Researcher: A phenylalanine on a target helix sits amid the site covered by this 75-residue minibinder. The target is a DUF6751 family protein from Negativibacillus massiliensis.

Target sequence: MLGANRTITIFNRYIDADRKERWAGTVIKGVSWQYSHAAQTGKEGMQTSETCTIRIPVGADTQGKAFVSRRFFLQNQIGMWTVSPKDKIVLGEIWSAPDDDTLPTWLEKNCDAVITINAVSDNRGNFQGTFLGKLLPHIRIGGF

Starting binder: DPELVEELLRLVRVRYRQWRRGERRAPVRRRVIAILANLPLAEAALRRATDPDIRRFLRRGIRAVRREQRRRRRQ

Computed backbone of the complex, before any changes:
């Protein structure tokens, strides 16, 4: 555990068999969310001055879903989650969001903090340095 | 694809350990059905697995997926 107990919902984007955009949501408990509140003064929205780093440790509660590669996720979405650029994350639990192409607009209307992923680092194999440091095995996500 | 087969085997080993520890059977069974839903990939994983316990667990999982798919088609 990376010392965090925040809850997020990640929405994985994929194209279904009918070639329609879909979103698969996963609630994840026990994550780290680091957000600059000084950059958030005024809630400017369109500005990219803020930095959001999300760390999802190996032990995070993913409701029993398996973390998989994007390639594996595209084979079967059921019971699985992944992390890819352009996926979306919100702070909090969302159980009733749409799963179709209206999701991004719905999130903007219904959620205060919507992050679009632009960077992913898989630090699950970096045990040697993290065992003596402050970081445990995790996935690091950057976005805005 | 060998990378997908290896990924599936990793997931199978995780589910096998959960089952061995006596975790609640219904959630473990549902999770096994989910990761083995791509039957051609699951069968490739079975051909690659060498551990007899993992092979046995995989065969049981594949059977469960086939039963579930037959049940859905009848409805």
């Amino acid at each position: 555990m990376l010392g965090a107990n925040r809850t997020i919902t990640i929405f994985n984007r994929y194209i279904d068999a009918d070639r329609k955009e879909r979103w698969a949501g996963t609630v994840i408990k026990g994550v780290s969310w680091q957000y600059s509140h000084a950059a958030q003064t005024g809630k400017e929205g369109m500005q990219t001055s803020e930095t959001c780093t999300i760390r999802i440790p190996v032990g995070a509660d993913t409701q029993g879903k398996a973390f998989v590669s994007r390639r594996f996720f595209l084979q079967n979405q059921i019971g699985m989650w992944t992390v890819s650029p352009k996926d979306k994350i919100v702070l909090g639990e969302i159980w009733s969001a749409p799963d179709d192409d209206t999701l991004p607009t719905w999130l903007e209307k219904n959620c205060d903090a919507v992050i679009t992923i632009n960077a992913v680092s898989d630090n699950r194999g970096n045990f040697q340095g993290t065992f003596l440091g402050k970081l445990l095995p995790h996935i690091r996500i950057g976005g805005f | 694809d060998p990378e997908l087969v290896e990924e599936l085997l990793r997931l199978v080993r995780v589910r096998y350990r959960q089952w061995r520890r006596g975790e609640r059977r219904a959630p473990v069974r549902r999770r096994v059905i989910a990761i083995l839903a791509n039957l051609p990939l699951a069968e490739a994983a079975l051909r690659r697995a060498t551990d007899p316990d993992i092979r046995r667990f995989l065969r049981r999982g594949i059977r469960a997926v086939r039963r579930e798919q037959r049940r859905r088609r009848r409805q």

How do they meet?

Modeller: Every structure and outcome here is computed, and none is measured. The binder's Leu4, Leu8, Leu11 and Leu41 gather around that phenylalanine, target Phe72. Binder Asp1 and Glu3 form salt bridges with target Arg71, and binder Glu7 hydrogen-bonds to target Ser69. Each trial is compared with the parent sequence, meaning the best design so far.

Researcher: What happens with L4I and R15Y, both in the binder's first helix?

Modeller: They bring a large predicted loss. In the parent, Leu4 rests against target Arg71 and Phe72, while Arg15 hydrogen-bonds to the backbone of target Gly64. The variant cannot be placed reliably, so neither mutation can be singled out.

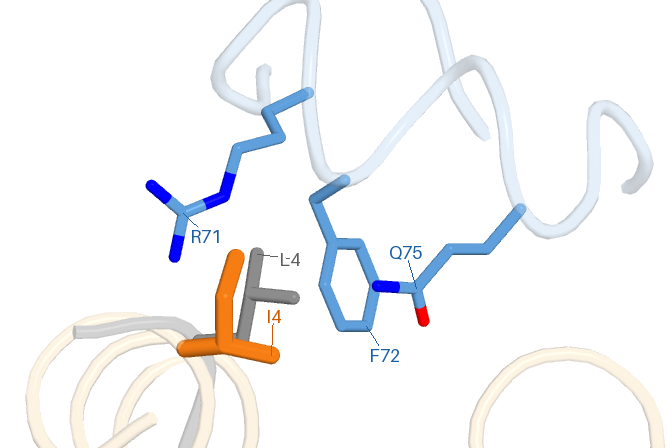
L4I is shown beside target Arg71, Phe72 and Gln75, with the old side chain gray, the new one orange and target residues blue. Each close-up shows one of several predicted models, with close polar atoms joined by dashes; the discussion ignores those that don't recur across predictions.

Researcher: And L11F in the first helix, with I35V in the second?

Modeller: The modelled interface deteriorates sharply, leaving no dependable pose. Leu11 normally lies against target Val68 and Phe72, and Ile35 against target Met80. Both replacements are hydrophobic, one larger and one smaller, which suggests that shape matters as well as greasiness.

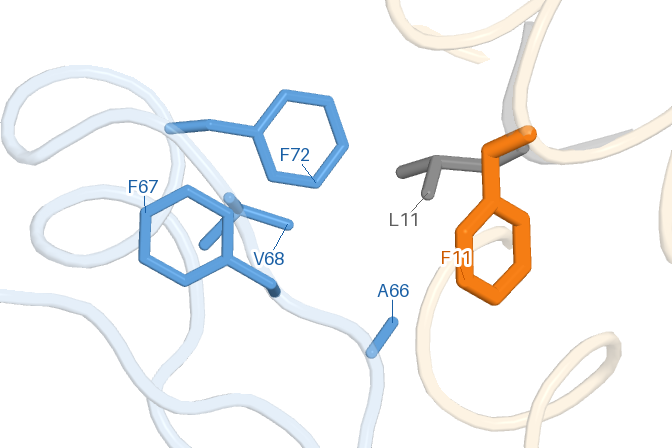
L11F is laid onto the parent's pose near target Val68 and Phe72.

Researcher: What does A34N do alone, in the second helix?

Modeller: It gives a predicted loss. Asn34 keeps alanine's backbone hydrogen bond to target Asn76 and adds packing against target Ile78 and Gly79. The binder also shifts, and its Arg10 leaves the like-charged target Arg124. These contacts look helpful and do not explain the result.

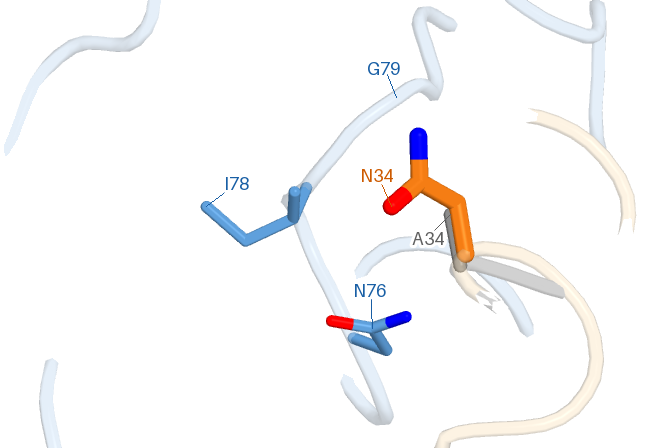
A34N appears with target Asn76, Ile78 and Gly79.

Researcher: How about I35L, next door?

Modeller: The predicted loss is large. Ile35 touches target Met80 in the parent, but with leucine the binder's placement is uncertain. Moving the side chain's branch point may spoil the fit in this particular sequence.

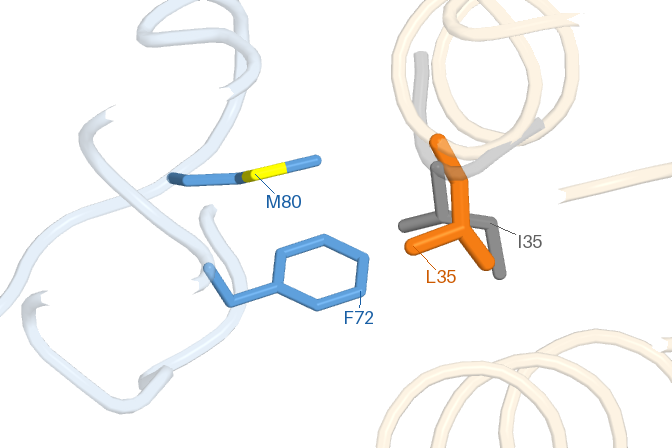
I35L is drawn with target Phe72 and Met80.

Researcher: What about R31N in the second helix, with N38H in the following loop?

Modeller: The modelled interface deteriorates. Asn31 hydrogen-bonds to the backbone of target Gly64, where Arg31 only packs, but binder Arg15 loses its own bond there. His38 merely grazes target Gln75, replacing Asn38's hydrogen bond. This trial cannot separate those effects.

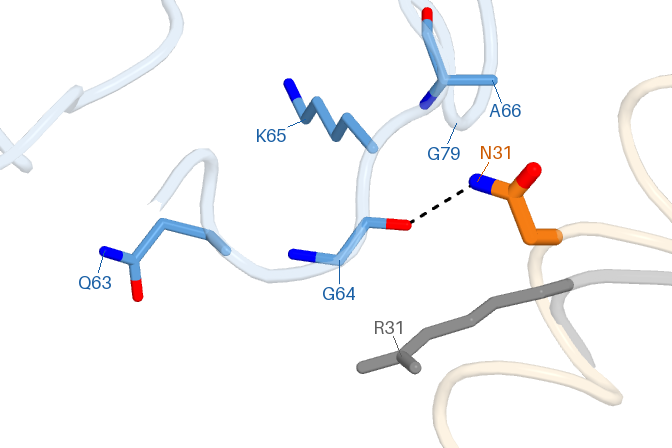
R31N is shown by target Gln63, Gly64, Lys65 and Ala66.

Researcher: Suppose L4I, L11E and A34M come together.

Modeller: That is a large predicted loss, with no trustworthy pose. Glu11 would put a charge where leucine meets target Val68 and Phe72, and burying an unpaired charge is generally costly. That is plausible but unproven, since the binder also changes beside target Arg71 and Asn76.

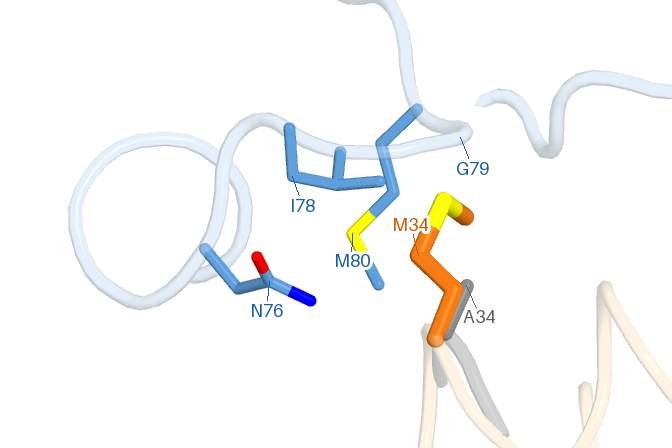
A34M is overlaid on the parent's pose near target Asn76, Ile78, Gly79 and Met80.

Researcher: What does N38V do in the loop?

Modeller: The modelled interface improves, and this becomes the parent sequence. Val38 gives up the hydrogen bond to target Gln75 and only brushes that residue and Asn76, while binder Leu4 gains packing against Gln75. An exposed hydrogen bond competes with water, so trading it for packing may be worthwhile.

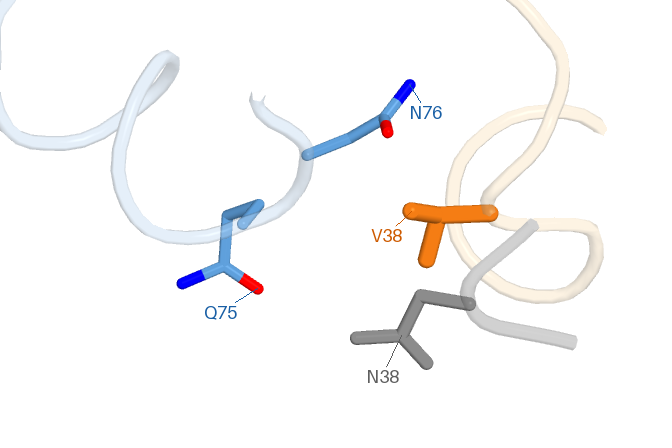
N38V appears beside target Gln75 and Asn76.

Researcher: And E3Y, L4V and R10V, along the first helix?

Modeller: A large predicted loss follows, and the pose is unresolved. Tyrosine cannot reproduce Glu3's salt bridge with target Arg71, and valine has less reach than Leu4 toward target Arg71, Phe72 and Gln75. Either could contribute. Binder Arg10 has no persistent contact in this parent.

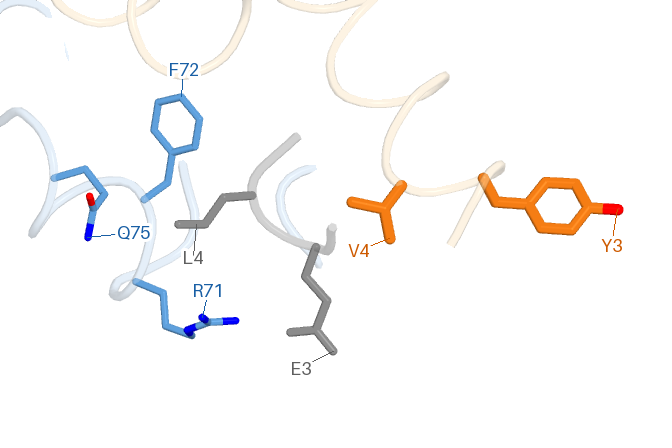
E3Y and L4V are laid onto the parent's pose by target Arg71, Phe72 and Gln75.

Researcher: How do R10K, R31F and A34L fare?

Modeller: The modelled interface deteriorates greatly. Lys10 preserves the charge, but an aromatic ring replaces Arg31 against target Gly64, and a bulkier side chain replaces Ala34 beside target Asn76. Crowding is possible, though there is no reliable pose to show it.

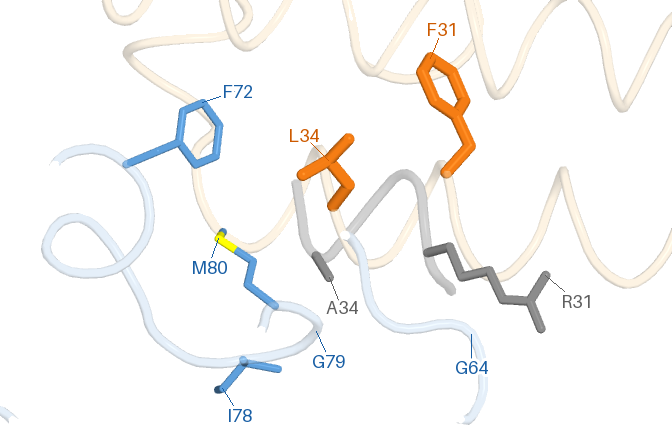
A34L and R31F are shown with target Gly64, Phe72, Ile78, Gly79 and Met80.

Researcher: What about R10L with R15K?

Modeller: The pair produces a large predicted loss. Position 10 has no lasting contact before or after. Lys15 drops arginine's hydrogen bond to target Gly64, while binder Arg31 gains one to the backbone of target Gln63. That exchange alone hardly explains so large an effect.

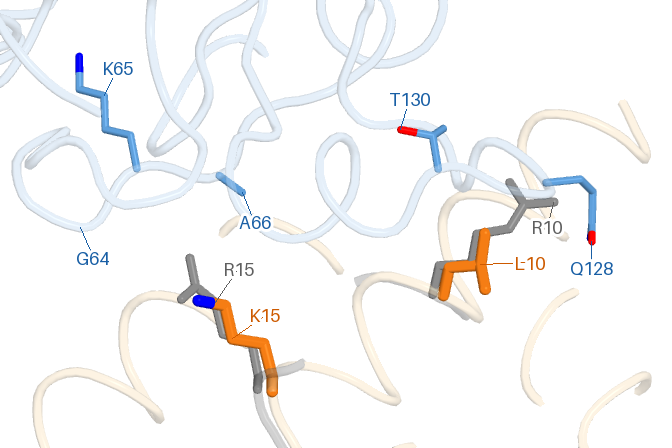
R10L and R15K appear with target Gly64, Lys65, Ala66, Gln128 and Thr130.

Researcher: And A34S by itself?

Modeller: It is a predicted loss. Serine retains the backbone hydrogen bond to target Asn76 and adds no contact. Its hydroxyl might lack a partner, but the contacts give no clear cause.

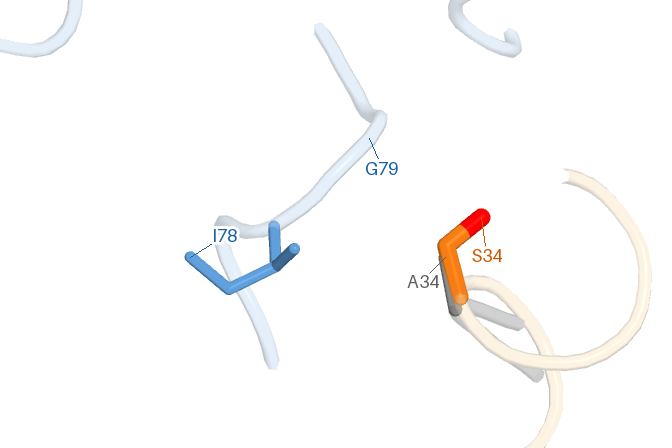
A34S is drawn near target Ile78 and Gly79.

Researcher: What comes of L8F, R10I and L11Y?

Modeller: The modelled interface deteriorates severely, and the binder finds no convincing placement. Leu8 and Leu11 both meet target Phe72 in the parent, whereas Arg10 has no stable partner. Aromatic rings may overfill the space the leucines occupy, though neither is tested alone.

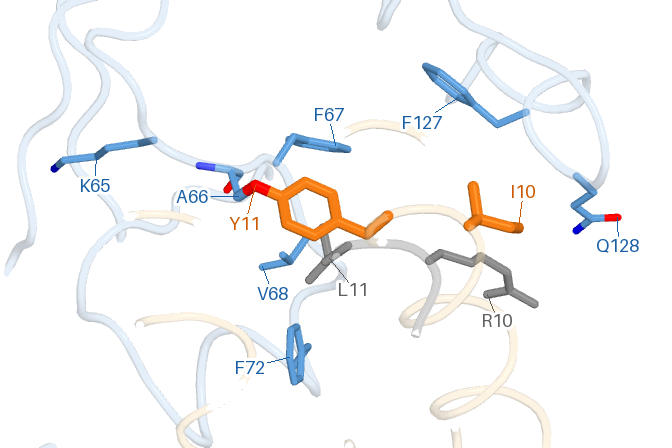
L11Y and R10I are shown with target residues including Phe67, Val68, Phe72 and Phe127.

Researcher: How about D1L at the binder's tip, with E7D and R15N?

Modeller: Together they cause a large predicted loss, without a credible pose. Leucine removes the acidic side chain that pairs with target Arg71. Aspartate may be too short for Glu7's hydrogen bonds to the side chain and backbone of target Ser69, and asparagine likewise lacks Arg15's reach toward target Gly64.

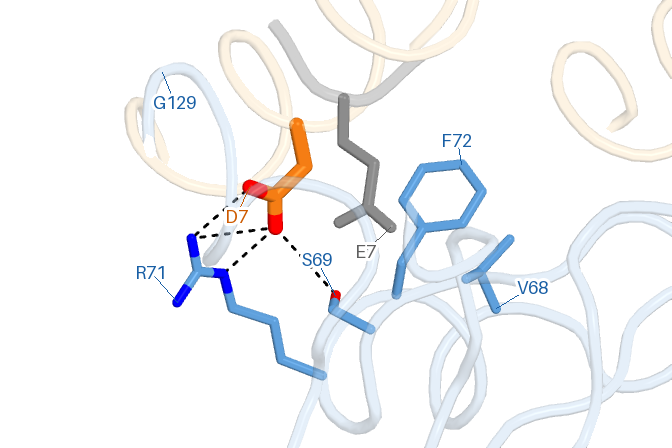
E7D appears among target Val68, Ser69, Arg71 and Phe72.

Researcher: What if Q18E, in the first helix, accompanies A34N?

Modeller: The result is a predicted gain, and both join Val38 in the parent sequence. Neither Gln18 nor Glu18 holds a target contact. Asn34 keeps the backbone bond to target Asn76 and adds packing against target Ile78, while binder Leu4 loses target Gln75. Since A34N alone is a loss in the starting binder, its effect may depend on Val38 or Glu18, or Glu18 may supply the gain.

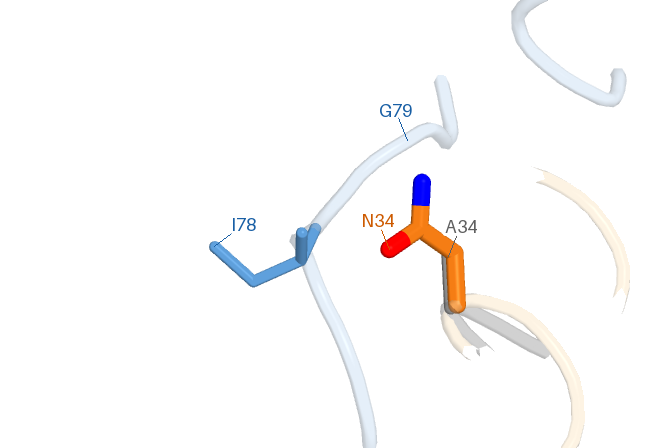
A34N is shown beside target Ile78 and Gly79.

Researcher: And E7V, L11E and A37H?

Modeller: The modelled interface deteriorates steeply, with no settled pose. Valine cannot make Glu7's side-chain hydrogen bonds to target Ser69, and Glu11 again brings charge toward target Val68 and Phe72. Both are plausible causes. Ala37, in the second helix, only skims target Asn76, and histidine's effect there is unknown.

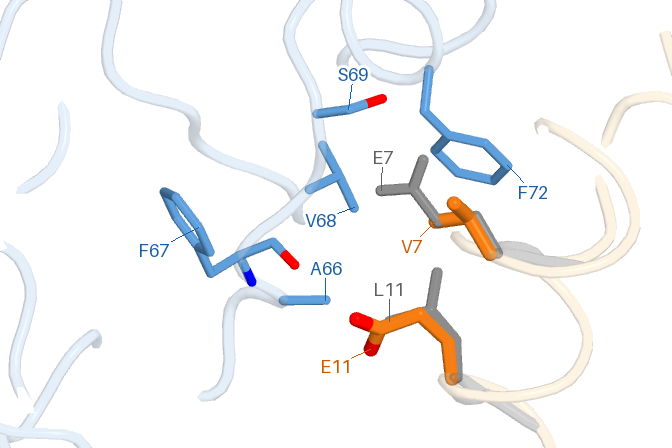
E7V and L11E are overlaid on the parent's pose near target Val68, Ser69 and Phe72.

Researcher: What does L41W do in the third helix?

Modeller: It brings a large predicted loss. Leu41 sits against target Phe72, whereas Trp41 has no consistent contact and the binder adopts a different pose. The likely reading is that tryptophan is too big for this place in the leucine cluster.

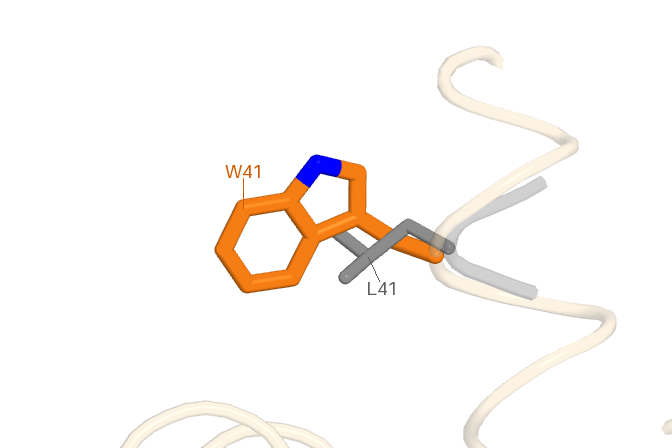
L41W is shown with the parent laid onto the variant's pose and no target residue near enough to draw.

Researcher: How do E3N, L8Y and L11H turn out?

Modeller: The predicted loss is large, and the placement is unreliable. Asn3 lacks the charge that pairs with target Arg71, while Tyr8 and His11 put more polar rings where leucines meet target Phe72. Charge pairing and packing may both suffer.

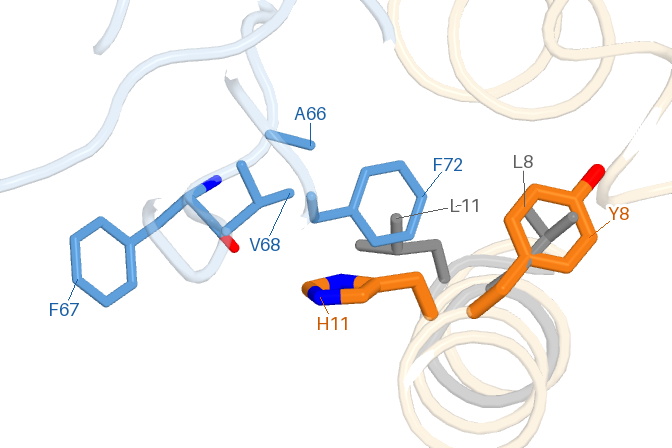
L11H and L8Y appear with target Ala66, Phe67, Val68 and Phe72.

Researcher: What about R15P in the first helix, with A26E and I35L in the second?

Modeller: The modelled interface improves, and all three enter the parent sequence. Pro15 loses the bond to target Gly64, and position 26 stays without a regular contact. Leu35 trades isoleucine's packing against target Met80 for light touches on target Ala66, Phe72 and Met80. Binder Leu4 regains target Gln75, while binder Arg10 loses a hydrogen bond to the backbone of target Phe67, a contact that comes and goes between parents.

These contacts do not readily explain the gain. Proline usually disturbs a helix, and I35L alone is a large loss in the starting binder, so the credit belongs to the combination in this background.

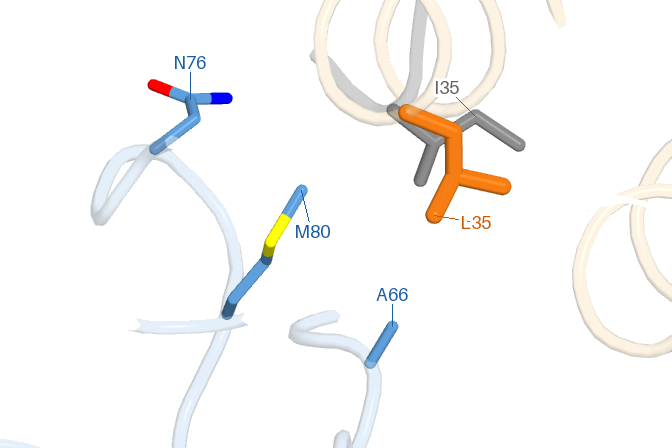
I35L is drawn with target Ala66, Asn76 and Met80.

Researcher: And R21K, in the first helix?

Modeller: The modelled interface is essentially unchanged, so the parent sequence keeps Arg21. Neither side chain engages the target steadily, and both are positively charged, which probably explains the indifference.

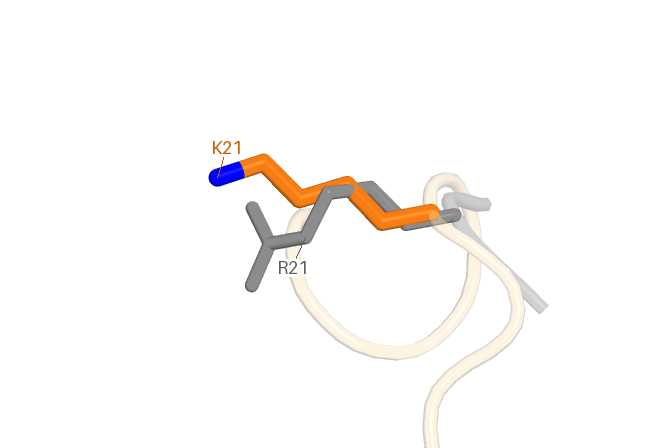
R21K is shown with no target residue close enough to draw.

Researcher: Which design is best overall?

Modeller: It carries R15P, Q18E, A26E, A34N, I35L and N38V. It shows a large predicted gain over the start, and its interface is modelled with confidence.

Final binder: DPELVEELLRLVRVPYREWRRGERREPVRRRVINLLAVLPLAEAALRRATDPDIRRFLRRGIRAVRREQRRRRRQ

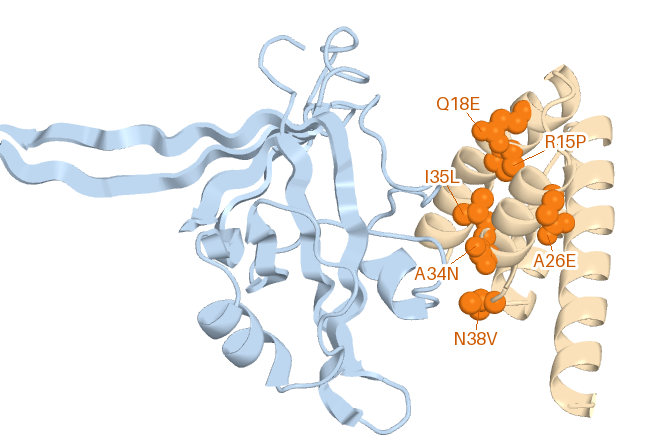
The final complex has the target in pale blue and the binder in pale orange, with side chains that differ from the start as orange spheres.

Researcher: So what does this target want from a binder?

Modeller: The predictions favor leucines at binder positions 4, 8, 11 and 41 around target Phe72, with Leu11 also covering target Val68. Beside that cluster, they favor keeping acidic residues at positions 1 and 3 for target Arg71, and glutamate at 7 for target Ser69. Of these, only position 41 is tested alone; the others rest on contacts and combined mutations.

At the edge, they favor valine at 38 against target Gln75. Asparagine at 34 bonds through its backbone to target Asn76 and lies against target Ile78 and Gly79, but like Leu35 it features in a gain only alongside other changes. Binder Arg15's bond to target Gly64 is dispensable in the final background.

The predictions argue against putting aromatic rings or charge into the leucine cluster, and against shortening or neutralizing the acidic side chains beside it. Even a conservative mutation needs judging in the sequence that will carry it.